Interviewer: A lone tyrosine stands out in the site on our target, the NIF system FeS cluster assembly NifU C-terminal domain-containing protein.

The target sequence is: MQDKVKENGAEQEKVKDVLDKVRPYLVRDGGNVELIGVEGGTVKVKLVGACAGCPMSKLTLKNGIERILKQEIPEVKEVVAV

The starting minibinder is: SARRAMILRDARIQFLIPAAFKPPGEYDDEADDRMIDEILREIRDQYGDDASEEIREVKRLLYRIKRARQ

Folding the sequences together gives this model.
């Protein structure tokens, strides 16, 4: 009887679906992305593999992942890497 | 160099991601040009004059991909 669990899952599921469409492009170049959480319009992700820990991964995050998330899910305000 | 490889990889990923959200064969020539310009601008903003060669290489790469999709 707790709709809160279903609501949270639906928001996270929308983000997960978008990231799943993006993932093949990252995997092809040796990288990947993990969804950590979604709260208050902020999407937290972890970049792994070839995408992890380099200064240029900020551009991939902002210009690739954040841009498409905002396009597909208007409630998304920013994407941050943890 | 490792920086050059990362810049080219990230630019290619940024340009290709929107295709996953479009039906096959529905590429918009003007939107692709705007995307290329934006990617080049972001690289220039982050690295300045130090990335002039990488910017030229990214431009060649992205226009090659664009032409191949046309």
């Amino acid at each position: 009887m707790q709709d809160k669990v279903k609501e949270n899952g639906a928001e996270q599921e929308k983000v997960k679906d978008v990231l799943d469409k993006v993932r093949p492009y990252l995997v092809r170049d040796g990288g990947n992305v993990e969804l950590i959480g979604v709260e208050g319009g902020t999407v937290k992700v972890k970049l792994v593999g070839a995408c992890a820990g380099c200064p240029m991964s900020k551009l991939t995050l902002k210009n690739g992942i954040e841009r498409i998330l905002k396009q597909e899910i208007p409630e998304v305000k920013e994407v941050v890497a943890v | 160099s490792a920086r050059r490889a990362m810049i080219l990889r990230d630019a290619r990923i940024q340009f290709l991601i929107p295709a996953a959200f479009k039906p096959p064969g529905e590429y918009d020539d003007e939107a692709d040009d705007r995307m290329i310009d934006e990617i080049l601008r972001e690289i220039r903003d982050q690295y300045g004059d130090d990335a002039s060669e990488e910017i030229r290489e990214v431009k060649r790469l992205l226009y090659r991909i664009k032409r191949a999709r046309q």

What kind of evidence are we discussing?

Designer: Structures and binding outcomes alike are predictions, with no experimental measurements behind them.

Interviewer: Binder R9, in helix 1, rests against target D29 and A50 and hydrogen-bonds to the A50 backbone. With R9H, which way would binding move?

Designer: Downward, the prediction says. The mutant has no reliable placement on the target. Histidine is shorter and usually uncharged, so it probably cannot replace arginine's reach beside an aspartate.

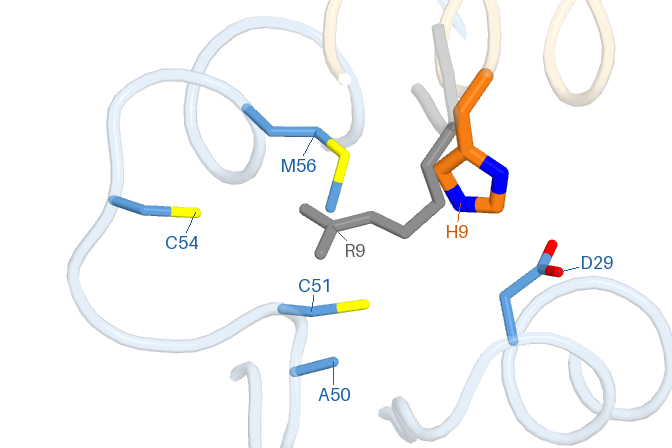
R9H is shown near target D29, A50 and C54, with the old side chain gray, the new one orange and target residues blue. Dashes in these pictures mark polar contacts in a single prediction; only those that persist from model to model count as bonds in the text.

Interviewer: Binder I43, in helix 2, makes no lasting target contact. Does I43V outperform the starting design?

Designer: No, they are predicted to perform alike, so isoleucine stays. Valine grazes target M56, while binder Q14 loses its hold on target N63, apparently at little net cost.

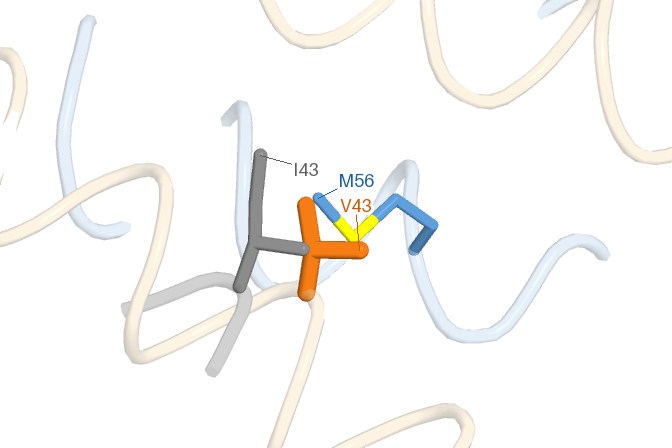
I43V is shown beside target M56.

Interviewer: Binder R12 forms a salt bridge with target D29, close to the like-charged target R28. In helix 2, E38 pairs with target R67, and E42 brushes target L59 and N63. After R12N+E38Y+E42Y, is binding more or less avid?

Designer: Less avid, as modelled, and no dependable arrangement emerges. Removing both salt bridges could explain that, though no single substitution can be blamed.

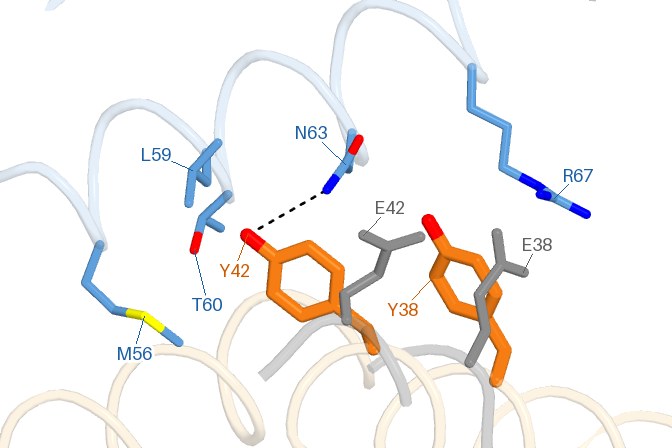
E42Y and E38Y are shown with target L59, N63 and R67.

Interviewer: Binder Q14 hydrogen-bonds to target N63, binder L16 leans on target Y25, and binder Y47 lies against target M56. Where would Q14D+L16Y+Y47Q send binding?

Designer: Far downward, by prediction. The complex is too uncertain to read new contacts from. Changing contact residues on both helices at once may disturb too much of the fit.

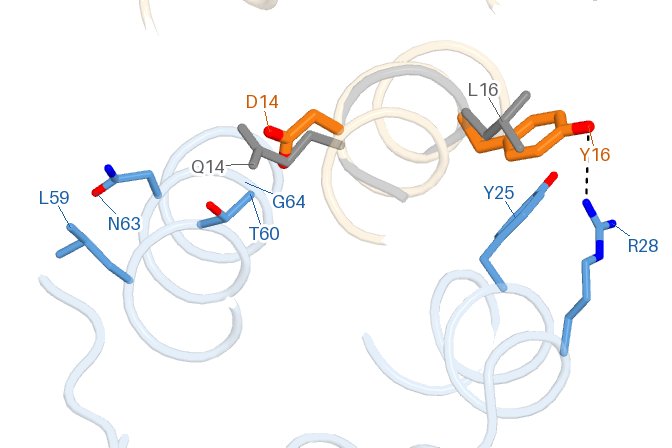
Q14D and L16Y are shown with target Y25, R28 and N63.

Interviewer: Take E38Y alone, replacing the glutamate paired with target R67. Does it beat the starting design?

Designer: No, predicted binding is similar, and it is set aside. Tyrosine touches and hydrogen-bonds to target N63, perhaps offsetting the missing salt bridge. The earlier loss with R12N+E38Y+E42Y therefore probably involves the other substitutions or the combination.

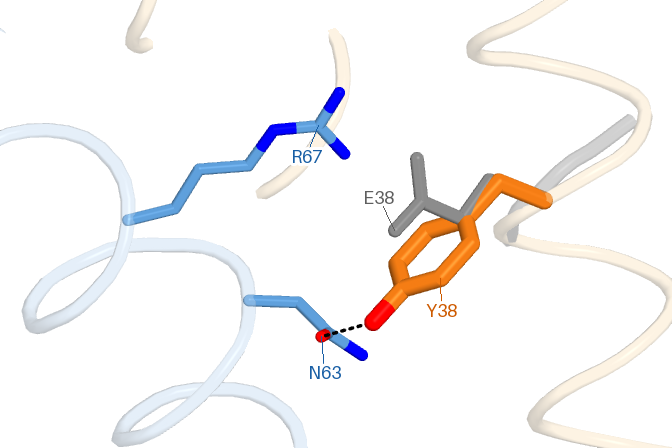
E38Y is shown with target N63 and R67.

Interviewer: Binder Q46, in helix 2, sits against target L59. Does Q46V make the binder hold more or less tightly?

Designer: More tightly, by prediction, making this the best design so far. Valine meets target M56, and a nonpolar side chain plausibly suits that greasy patch better than an amide. Binder R9 and D10 also gain hydrogen bonds to target S57, with D10 leaving target M56 and T60 and settling against target L61.

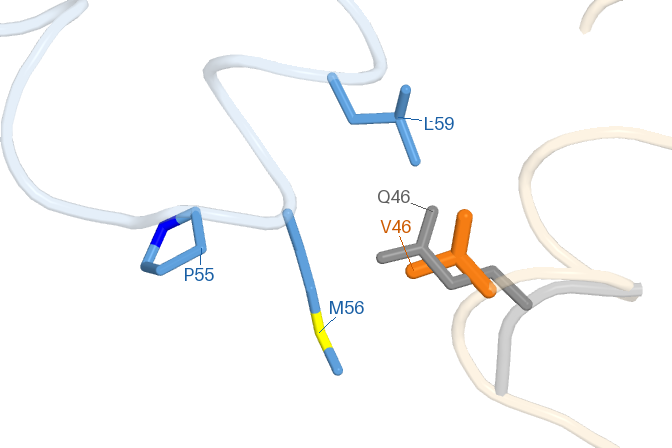
Q46V is shown with target P55, M56 and L59.

Interviewer: Binder R9 now touches target D29 and S57, while M35, in helix 2, rests on target R67. If we add R9Y+M35L, which way does binding go?

Designer: Downward is the expectation. Tyrosine still touches target D29 and leucine still touches target R67, but position 9 loses its hydrogen bond, and binder M6 leaves target C54. Alongside R9H, this suggests arginine matters, although M35L may contribute.

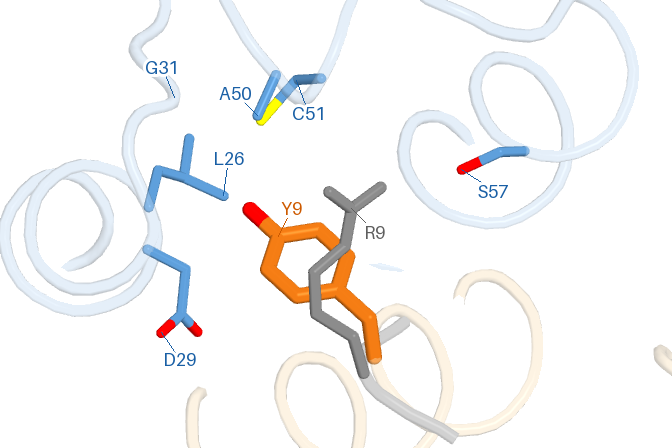
R9Y is shown with target D29, A50 and S57.

Interviewer: Binder A31, in helix 2, and Y63, in helix 3, have no regular target partners. Does A31E+Y63R outperform the best design so far?

Designer: Yes, it is predicted to, and both substitutions join Q46V. Neither new side chain steadily touches the target, so the contacts leave this gain unexplained.

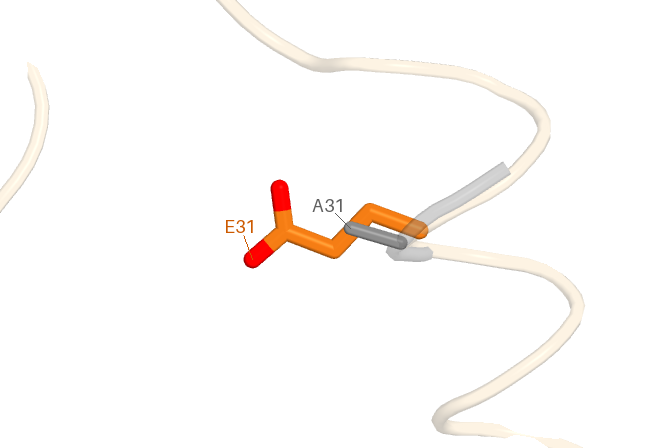
A31E is shown, with no target residue close enough to draw.

Interviewer: Binder L16 lies on target Y25, binder loop residue D28 has no steady partner, and binder E42 now touches target N63 and pairs with target R67. After L16E+D28N+E42D, is binding stronger or weaker?

Designer: Weaker, as computed, so the mutant is dropped. E16 keeps target Y25 and adds a salt bridge to target R28. D42 meets target L59 and N63 but loses the R67 bridge, while binder R9 and D10 lose their hydrogen bonds to target S57. Those losses may outweigh the gains.

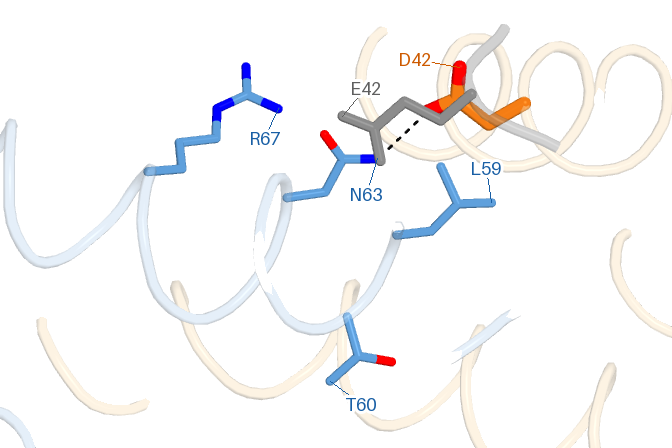
E42D is shown with target L59, N63 and R67.

Interviewer: In helix 1, L16 still rests on target Y25, and P18 skims target I68. Which direction would L16E+P18Y move binding?

Designer: Upward, the prediction says, and both are carried forward. E16 again touches target Y25 and pairs with target R28, this time with no losses elsewhere, while Y18 only skims target I68. The charge pairing may help, and replacing proline may steady the helix, but their effects cannot be separated.

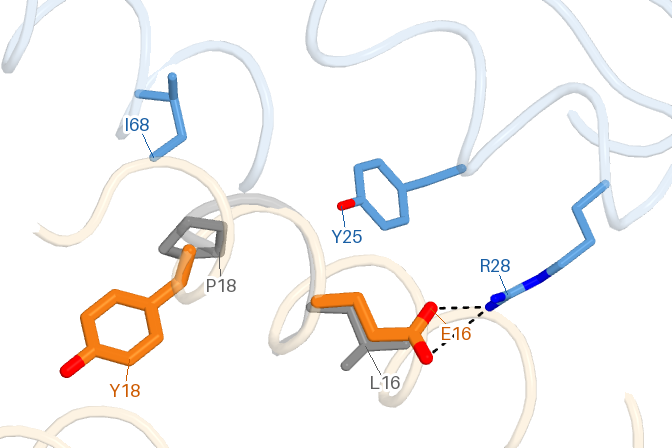
L16E and P18Y are shown with target Y25, R28 and I68.

Interviewer: Binder D50 sits in a loop without lasting target contact. Does D50E surpass the best design so far?

Designer: No, their predicted binding is alike, so aspartate stays. Glutamate keeps the charge and finds no partner either.

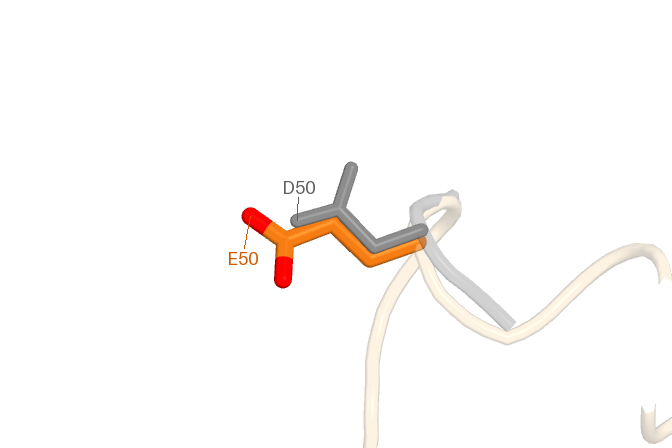
D50E is shown, with no target residue within drawing range.

Interviewer: Binder R64, in helix 3, also lacks a steady target partner. After R64E, is binding more or less avid?

Designer: Apparently neither; computed binding looks unchanged, and arginine remains. Glutamate makes no stable contact, which may be why reversing the charge matters little.

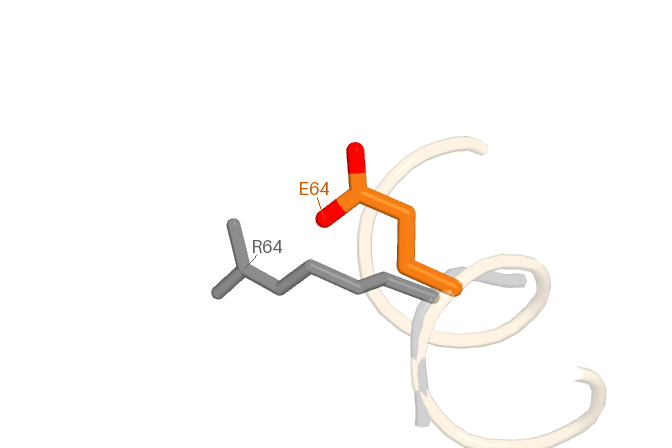
R64E is shown, with no target residue near enough to include.

Interviewer: Binder A51 is another loop residue with no regular target contact. Where would A51V take binding?

Designer: Probably nowhere; the prediction stays flat, and the mutant is not kept. The larger side chain still does not engage the target.

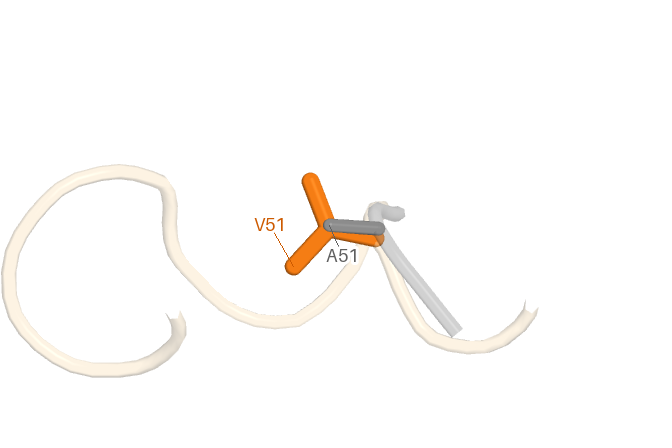
A51V is shown, with the target too distant to draw.

Interviewer: Binder loop residue Y27 has no steady target contact, while binder E42 pairs with target R67. Does Y27D+E42D outperform the best design so far?

Designer: No, they are expected to bind alike, so neither substitution is adopted here. D27 finds no partner, and D42 preserves the salt bridge, which probably leaves the interface much as it is.

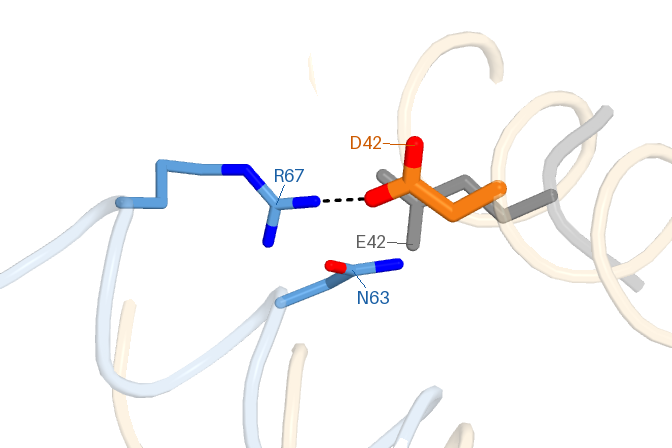
E42D is shown with target N63 and R67.

Interviewer: Binder A19, in helix 1, lacks a steady target contact, as does A51, and E42 still pairs with target R67. After A19L+E42D+A51V, is the hold tighter or looser?

Designer: Tighter, as modelled, and all three are kept. L19 and V51 make no lasting contact, while D42 trades the salt bridge for packing and a hydrogen bond with target N63. A51V alone changes little, and E42D also appears in weaker and unchanged predictions. A19L or the combination may be responsible, but the contacts do not settle it.

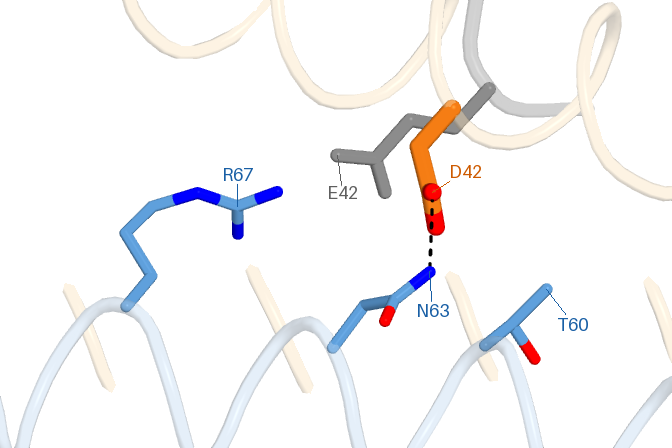
E42D is shown with target T60, N63 and R67.

Interviewer: Neither binder D28 nor R64 steadily touches the target. Which way would D28N+R64E move binding?

Designer: Neither way, by prediction, so both are left out. The replacements also stay clear of the interface, which probably explains the tolerance.

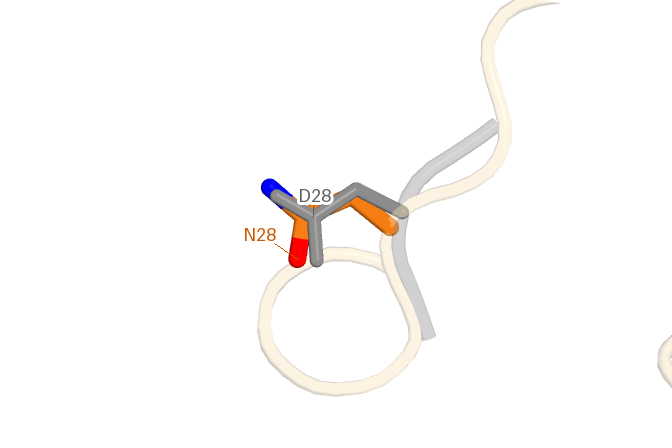
D28N is shown, with no target residue close enough to appear.

Interviewer: Which design comes out best overall?

Designer: The one carrying L16E+P18Y+A19L+A31E+E42D+Q46V+A51V+Y63R. It is predicted to bind far better than the start, with a confidently modelled interface.

Its sequence is: SARRAMILRDARIQFEIYLAFKPPGEYDDEEDDRMIDEILRDIRDVYGDDVSEEIREVKRLLRRIKRARQ

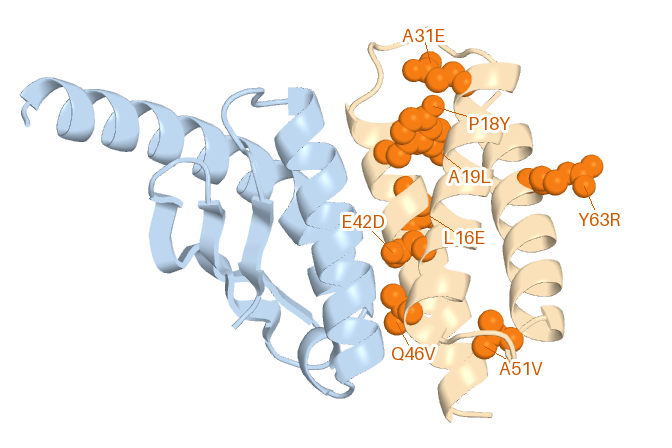
The whole final complex is shown with the target pale blue, the binder pale orange and side chains that differ from the start as orange spheres.

Interviewer: What does this target want from a binder?

Designer: The predictions favor a nonpolar face on helix 1: I13 against target L26 and L61, I17 and A20 against target Y25, and aromatic F21 among target V18, V22 and I68. Polar residues flank it. Binder R9 and D10 hydrogen-bond to target S57, binder R12 pairs with target D29, and binder E16 pairs with target R28.

On helix 2, they favor a small hydrophobic residue at 46 against target M56, L59 and T60, with binder Y47 alongside. Binder positions 38 and 42 allow some choice among side chains that can bond with target R67 or N63.

They argue against replacing binder R9, or changing several polar contacts together. Binder loop substitutions mostly appear neutral, though some predicted gains involve helix positions that make no steady contact with the target.